# Mutating a nanobody against an ascorbate-specific EIIA protein

The target is the ascorbate-specific PTS system EIIA component from Pseudoclavibacter.

Target sequence: MNAQATPELQFDSTSVRLAEHALDWRQAVGQMGELLAERGFAKSGYTSNMVRVIERFGPYVVVGPGVALVHARPGEETIENGLAVITYPEGVGFGHARYDPVRVVVGMTATSASEHLKLIAALAKTFDNDAVLGELIAAASPESLVELLKPRLVAAGLLVA

Starting nanobody, numbered sequentially along the chain: QVQLQESGGGLVQAGGSLRLSCAASGQISSIDVMGWFRQAPGKEREFVALIFRRVAYPYYADSVQGRFTISRDNAETTVYLQMNSLKPEDTAVYYCAAPGYFDGIDPDDWDYWGQGTQVTVSS

Folding the sequences together gives this model.
Amino acid sequence: MNAQATPELQFDSTSVRLAEHALDWRQAVGQMGELLAERGFAKSGYTSNMVRVIERFGPYVVVGPGVALVHARPGEETIENGLAVITYPEGVGFGHARYDPVRVVVGMTATSASEHLKLIAALAKTFDNDAVLGELIAAASPESLVELLKPRLVAAGLLVA
Amino acid sequence: QVQLQESGGGLVQAGGSLRLSCAASGQISSIDVMGWFRQAPGKEREFVALIFRRVAYPYYADSVQGRFTISRDNAETTVYLQMNSLKPEDTAVYYCAAPGYFDGIDPDDWDYWGQGTQVTVSS
Repeated sequence: MNAQATPELQFDSTSVRLAEHALDWRQAVGQMGELLAERGFAKSGYTSNMVRVIERFGPYVVVGPGVALVHARPGEETIENGLAVITYPEGVGFGHARYDPVRVVVGMTATSASEHLKLIAALAKTFDNDAVLGELIAAASPESLVELLKPRLVAAGLLVA
Repeated sequence: QVQLQESGGGLVQAGGSLRLSCAASGQISSIDVMGWFRQAPGKEREFVALIFRRVAYPYYADSVQGRFTISRDNAETTVYLQMNSLKPEDTAVYYCAAPGYFDGIDPDDWDYWGQGTQVTVSS
């Protein structure tokens, strides 16, 4: 078992866009891919990888009422560990029978499978809490959304306080 | 506690397919991840595939990527491994497993294990 320094997960208010609009989930995922690329977390081809995950596995990226976690396997399209959030006040249909429409899209990148899986596990536990999901949907500013998530990522061992 | 029971193993010719099932029972609400490992004779147990309960994200070992598919039923009690294009090197005992706390794919970090089901791929 190797003890090794994990690169810090990149997440701040510049990784958050509020009050966006998308006609469908493909457009929403495209907007997330653009944000991840603008932040330097991924190359532009990461969007296609995320779309293929949803095409293959359907709407199960929707993990709770109004929240989707979009991601793809680490590879040559990933640059660093990053997290981004876009909100959609009018909602976006992802096809989930129970949790649509989606109003919060969370995108993630990681440079290794181990880091990616640990991030997914930590976020899945975070979203197992309906209060957190409601707070994400109701966030009034990028800064307040970051303040909501950072302490939970610290508690999960993904960030340093 | 959590109990895991595999089924679906058997003998198949190279190029064939098998579907493994793993039924979970007990305190399964605490399980976020289920997966498959395998052990060939004389080798260490190796990771094959996993799937998260709340996120539709399957993850595969490179050796099986594109040939195997992991899935889960809506009741969250059964995980499947569809194995296509089987090769003699896929011959192993396949174990269903789940961690109490997910911290990677090292088998030593996984807490709950089935008794295993034999898959034999003949040339």

Every structure and binding effect described here is computed rather than measured.

## Trial 1: P58R + D103S

The nanobody's Pro58, in CDR2, rests on target Phe57, while Asp103, in CDR3, forms a salt bridge with target Lys118. The variant is predicted to bind worse, so the starting design remains the template, the best design so far. No reliable pose emerges to show which mutation is responsible.

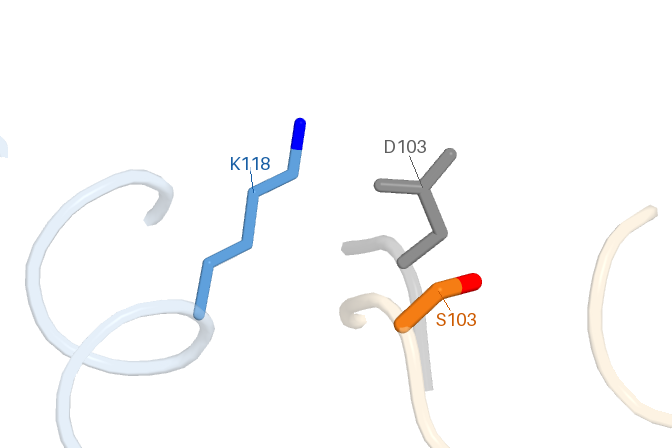
D103S beside target Lys118, with the old side chain gray, the new one orange and the target blue. Only one of the repeated predictions is pictured each time, with dashes for its possible hydrogen bonds; the text follows the consensus of the predictions, so the two can differ.

## Trial 2: F52S + V55Q

In CDR2, Phe52 contacts target Leu117, Ile120 and Ala121, and Val55 meets target Val63. Predicted binding is weaker, and the pose is uncertain. Polar side chains probably suit this hydrophobic surface poorly.

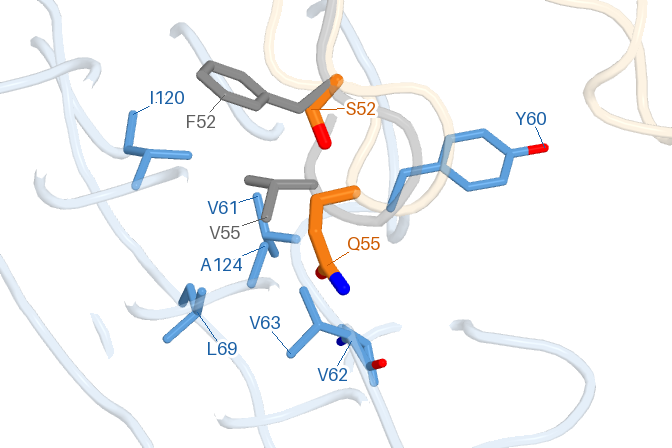
F52S + V55Q overlaid on the template's pose, near target Val63, Ile120 and Ala124.

## Trial 3: Y59W + I105M

Tyr59 in CDR2 lies against target Arg73 and Leu117; Ile105 in CDR3 only grazes that leucine. This pair is predicted to bind better and becomes the template. Trp59 keeps both contacts and adds target Ala113 and His116, while Met105 settles against Ala113 and Leu117. The broader ring and flexible methionine may both cover the target helix more fully.

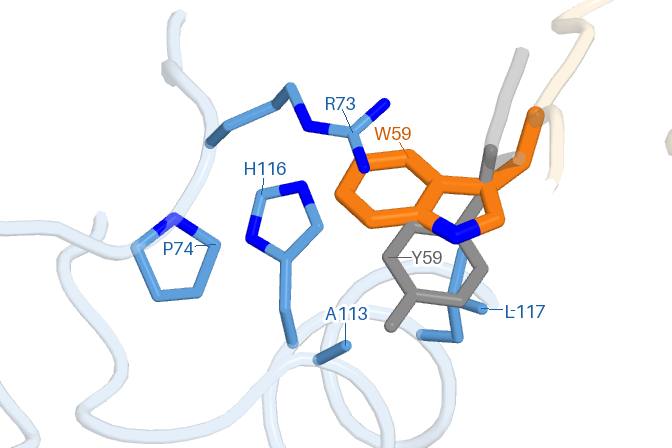
Y59W among target Arg73, Ala113, His116 and Leu117.

## Trial 4: F52L

The nanobody's Phe52 sits on target Leu117, Ile120 and Ala121. With leucine, predicted binding is stronger, and the mutation is kept.

Leu52 retains the Ile120 and Ala121 contacts, and nanobody Arg54 now reaches target Ala124 and Lys125, despite the lysine's like charge. Nanobody Tyr57 loses a hydrogen bond to target His71, and Met105 leaves target Ala113. A smaller hydrophobic residue may let CDR2 seat more comfortably.

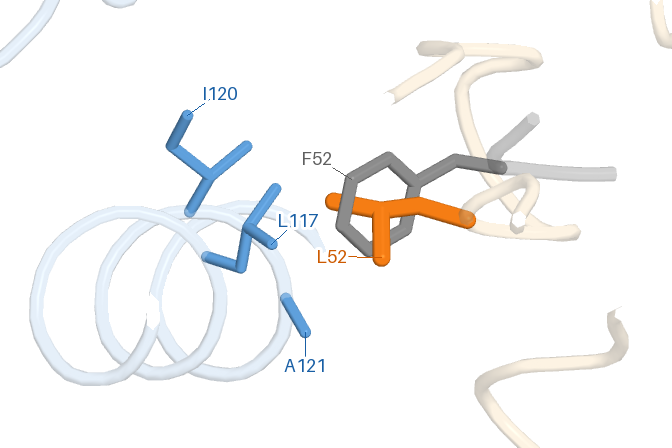
F52L facing target Leu117, Ile120 and Ala121.

## Trial 5: V55I + Y57L

In CDR2, Val55 touches target Val63, and Tyr57 spans target His71, Leu117 and Ile120. The variant is predicted to bind worse than the template. Ile55 adds target Ala124 and Met105 regains target Ala113, but Leu57 trades His71 and Leu117 for target Tyr60. Losing the aromatic ring plausibly outweighs the gains.

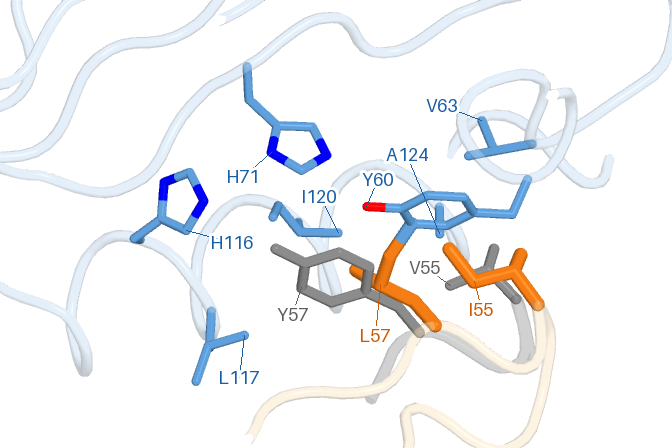
V55I + Y57L near target Tyr60, Val63, His71 and Ile120.

## Trial 6: F102W

Phe102 in CDR3 leans on target Leu117 and Lys118. Predicted binding is far weaker with this single mutation. There is no dependable pose, but tryptophan may be too bulky here.

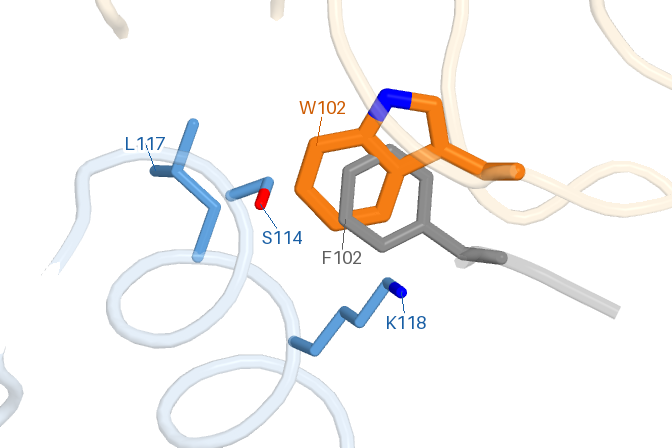
F102W beside target Ser114, Leu117 and Lys118.

## Trial 7: Y57L + P58T

Nanobody Tyr57 contacts target His71, Leu117 and Ile120, while Pro58 has no consistent partner in this template. The pair is predicted to bind far worse and cannot be placed reliably. Beyond the loss of tyrosine's ring, removing proline may loosen the loop.

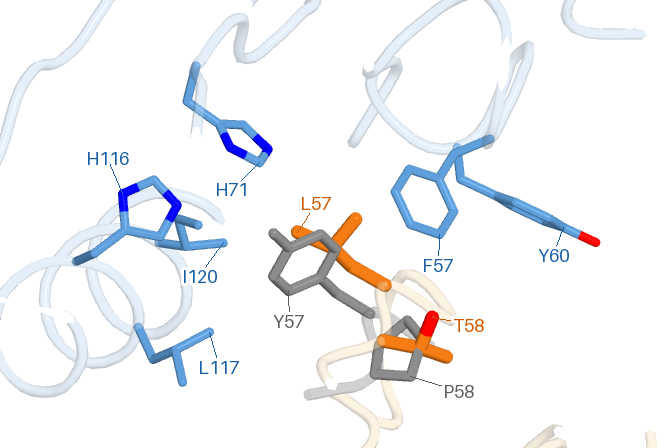
Y57L + P58T near target Phe57, His71, Leu117 and Ile120.

## Trial 8: L50I + D103A

Leu50 in CDR2 touches target Leu117, and Asp103 pairs with target Lys118. Predicted binding is much weaker, with no trustworthy pose. Isoleucine's branching near the backbone may fit poorly, or position 103 may need a polar group of aspartate's size.

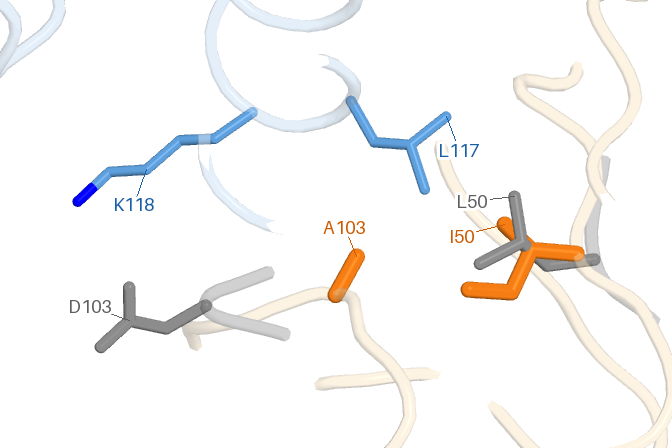
L50I + D103A overlaid on the template's pose, with target Leu117 and Lys118.

## Trial 9: L52V + Y57V

The nanobody's Leu52 covers target Ile120 and Ala121, and its Tyr57 covers target His71, Leu117 and Ile120. With two valines, it is predicted to bind worse.

Val52 keeps only Ala121, and Val57 scarcely reaches the tyrosine's partners. Elsewhere, Met105 loses target Leu117, although Asp32 gains target Ala121 and Arg54's charge moves away from target Lys125. The valines are probably too short to fill the interface.

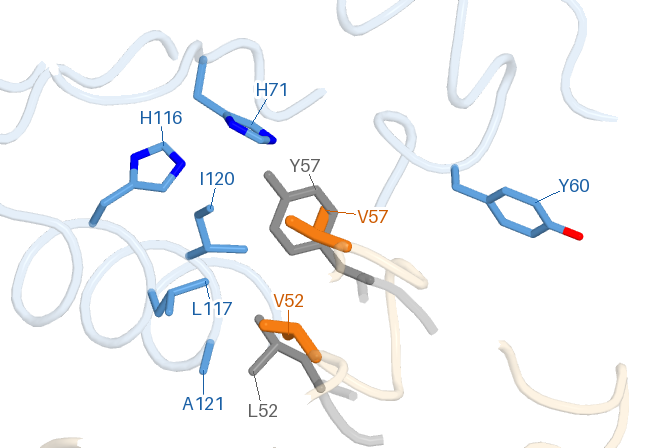
L52V + Y57V facing target His71, Leu117, Ile120 and Ala121.

## Trial 10: W59R + F102H

Nanobody Trp59 contacts target Arg73, Ala113, His116 and Leu117; Phe102 contacts target Leu117 and Lys118. Predicted binding is far weaker, and no clear pose forms. Both mutations put polar groups where hydrophobic rings were, and Arg59 may also repel target Arg73.

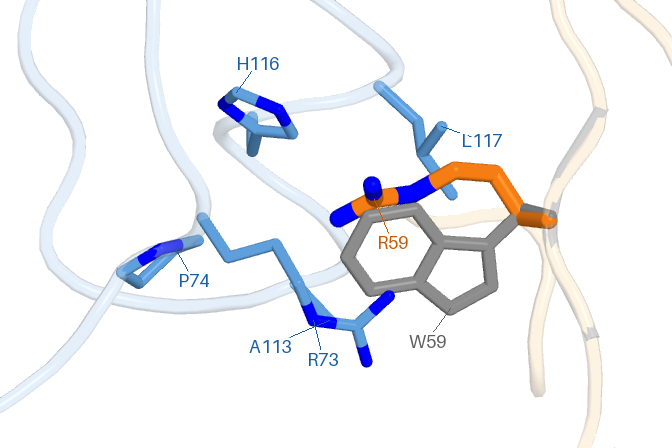
W59R overlaid on the template's pose, among target Arg73, Ala113, His116 and Leu117.

## Trial 11: R53W + G104S

Arg53 in CDR2 makes no lasting target contact, and Gly104 in CDR3 just brushes target Ser114. The variant is predicted to bind better and takes over as the template. Neither position gains a contact, though nanobody Leu52 now reaches target Leu117. The contacts offer little explanation, so the effect may be indirect.

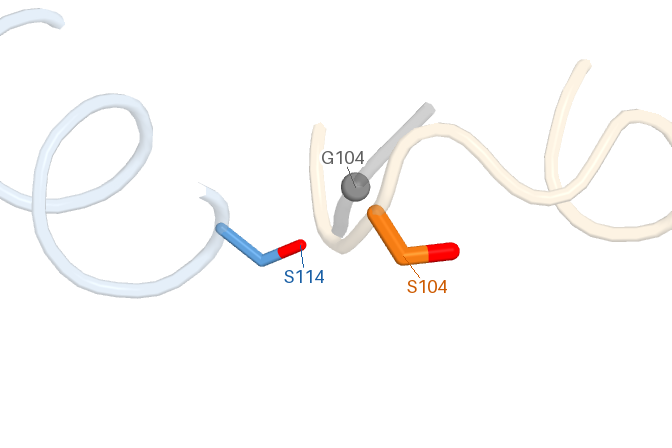
G104S beside target Ser114.

## Trial 12: R54K + A56L

In CDR2, Arg54 lies along target Ala124 and Lys125 and forms a salt bridge with target Asp128; Ala56 touches target Tyr60. Here predicted binding is weaker. Lys54 preserves the bridge but loses the other two contacts, while Leu56 finds no new partner. Arginine's packing may therefore matter alongside its charge.

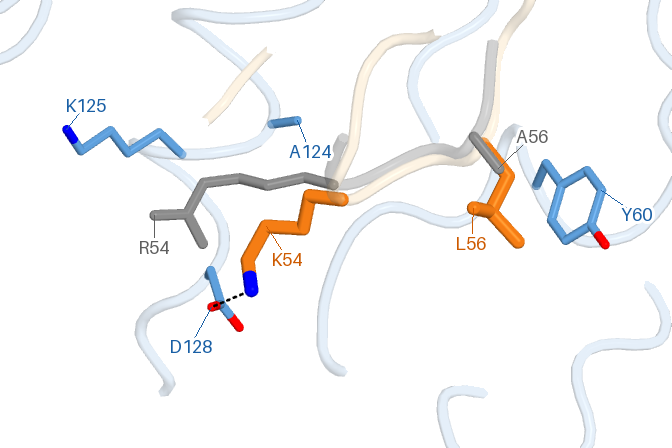
R54K + A56L with target Tyr60, Ala124, Lys125 and Asp128.

## Trial 13: P99T + D103N

In CDR3, Pro99 has no regular target contact, and Asp103 forms its salt bridge with target Lys118. Predicted binding is stronger, so both mutations join the template. Thr99 gains no partner, and Asn103 only skims target Ser114 and Lys118. These contacts do not explain the gain, but the salt bridge appears dispensable.

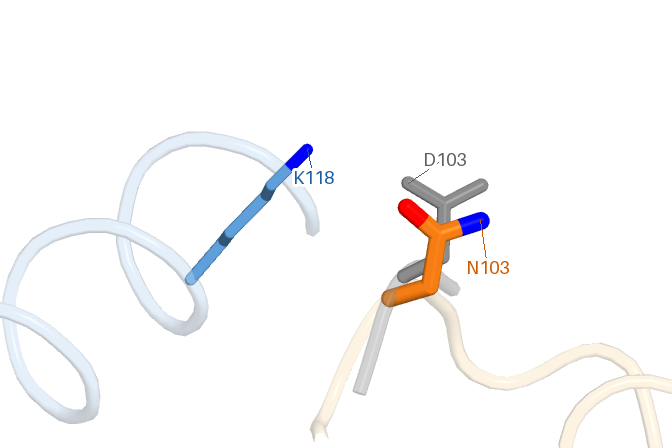
D103N beside target Lys118.

## Trial 14: W59Y + Y101F

Nanobody Trp59 spans target Arg73, Ala113, His116 and Leu117, and Tyr101 in CDR3 rests on target Lys118. This combination is predicted to bind worse. Tyr59 keeps only Ala113 and Leu117, and Phe101 holds no stable contact. The smaller ring at 59, the missing hydroxyl at 101 or both could account for it.

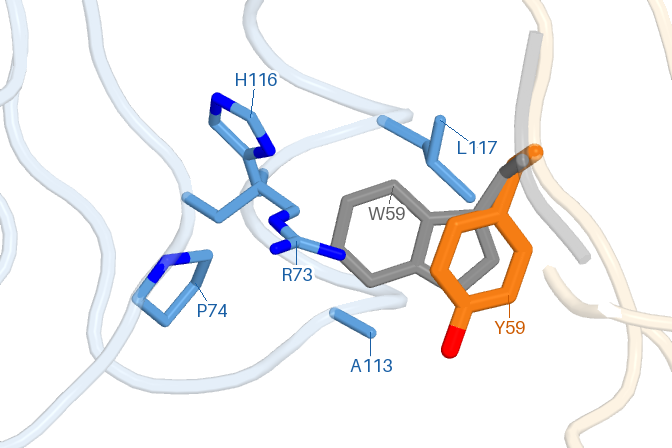
W59Y among target Arg73, Ala113, His116 and Leu117.

## Trial 15: V55I + Y57L

Nanobody Val55 meets target Val63. Tyr57 now touches target Phe57, His71, Leu117 and Ile120 and hydrogen-bonds to target His116. Predicted binding is weaker, as in trial 5. Ile55 adds nothing, Leu57 reaches only target Tyr60 and Ile120, and Leu52 loses target Leu117. Leucine seems unable to replace tyrosine's ring and hydroxyl.

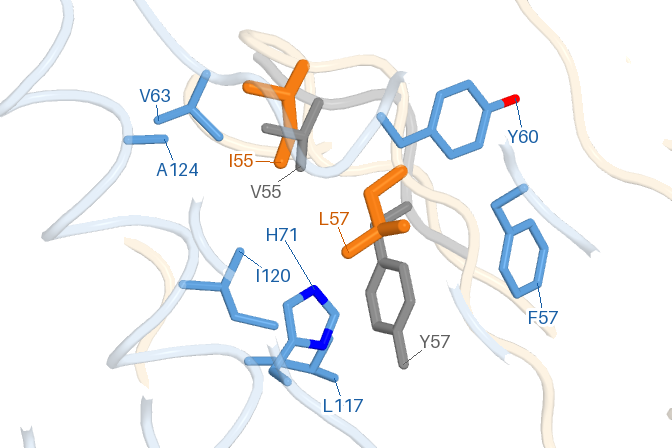
V55I + Y57L near target Phe57, Tyr60, Val63, His71 and Ile120.

## Trial 16: R54D + S104L

Nanobody Arg54 contacts target Ala124 and Lys125 and pairs with target Asp128; Ser104 lightly touches target Ser114. The variant is predicted to bind far worse, and its pose is unresolved. Asp54 would probably repel target Asp128, although the bulkier Leu104 may contribute.

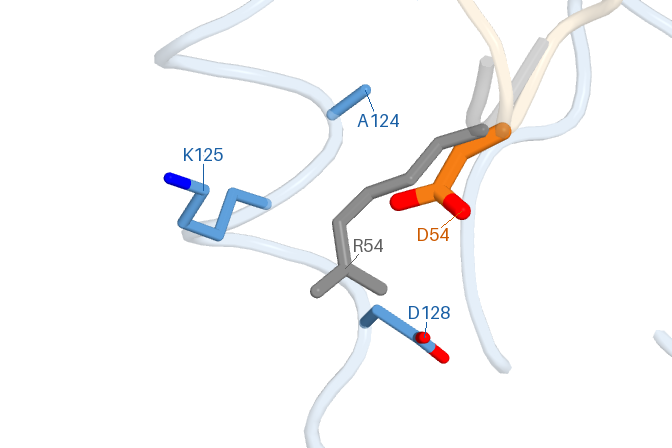
R54D overlaid on the template's pose, with target Ala124, Lys125 and Asp128.

## The final design

The best design comes from trial 13 and carries F52L + R53W + Y59W + P99T + D103N + G104S + I105M. It is predicted to bind far better than the starting nanobody, with a confidently modelled interface.

Final sequence: QVQLQESGGGLVQAGGSLRLSCAASGQISSIDVMGWFRQAPGKEREFVALILWRVAYPWYADSVQGRFTISRDNAETTVYLQMNSLKPEDTAVYYCAATGYFNSMDPDDWDYWGQGTQVTVSS

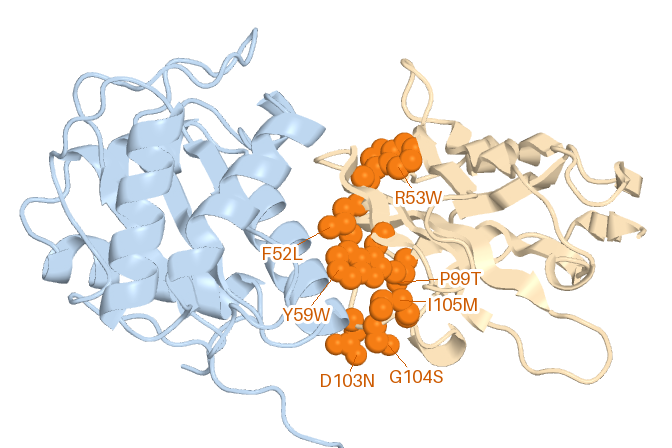
The final complex, with the target pale blue, the nanobody pale orange and the mutated side chains as orange spheres.

## What this target wants from a binder

The predictions favor hydrophobic coverage of the target helix around Leu117, Ile120 and Ala121, mostly from CDR2. Size matters at each nanobody position: single mutations support leucine over phenylalanine at 52, and phenylalanine over tryptophan at 102.

Paired mutations give less certain support to tryptophan at 59, tyrosine at 57 and 101, and methionine at 105. Nanobody Leu50, Val55 and Pro58 complete the nonpolar surface. Further along the helix, the modelled complex pairs nanobody Arg54 with target Asp128, and Asp32 in CDR1 with target Lys125. Position 103 needs no charge when it is asparagine alongside Thr99.

The predictions argue against polar replacements on the hydrophobic patch, smaller aliphatic residues at 57, extra bulk at 102, and like charges facing target Arg73 or Asp128.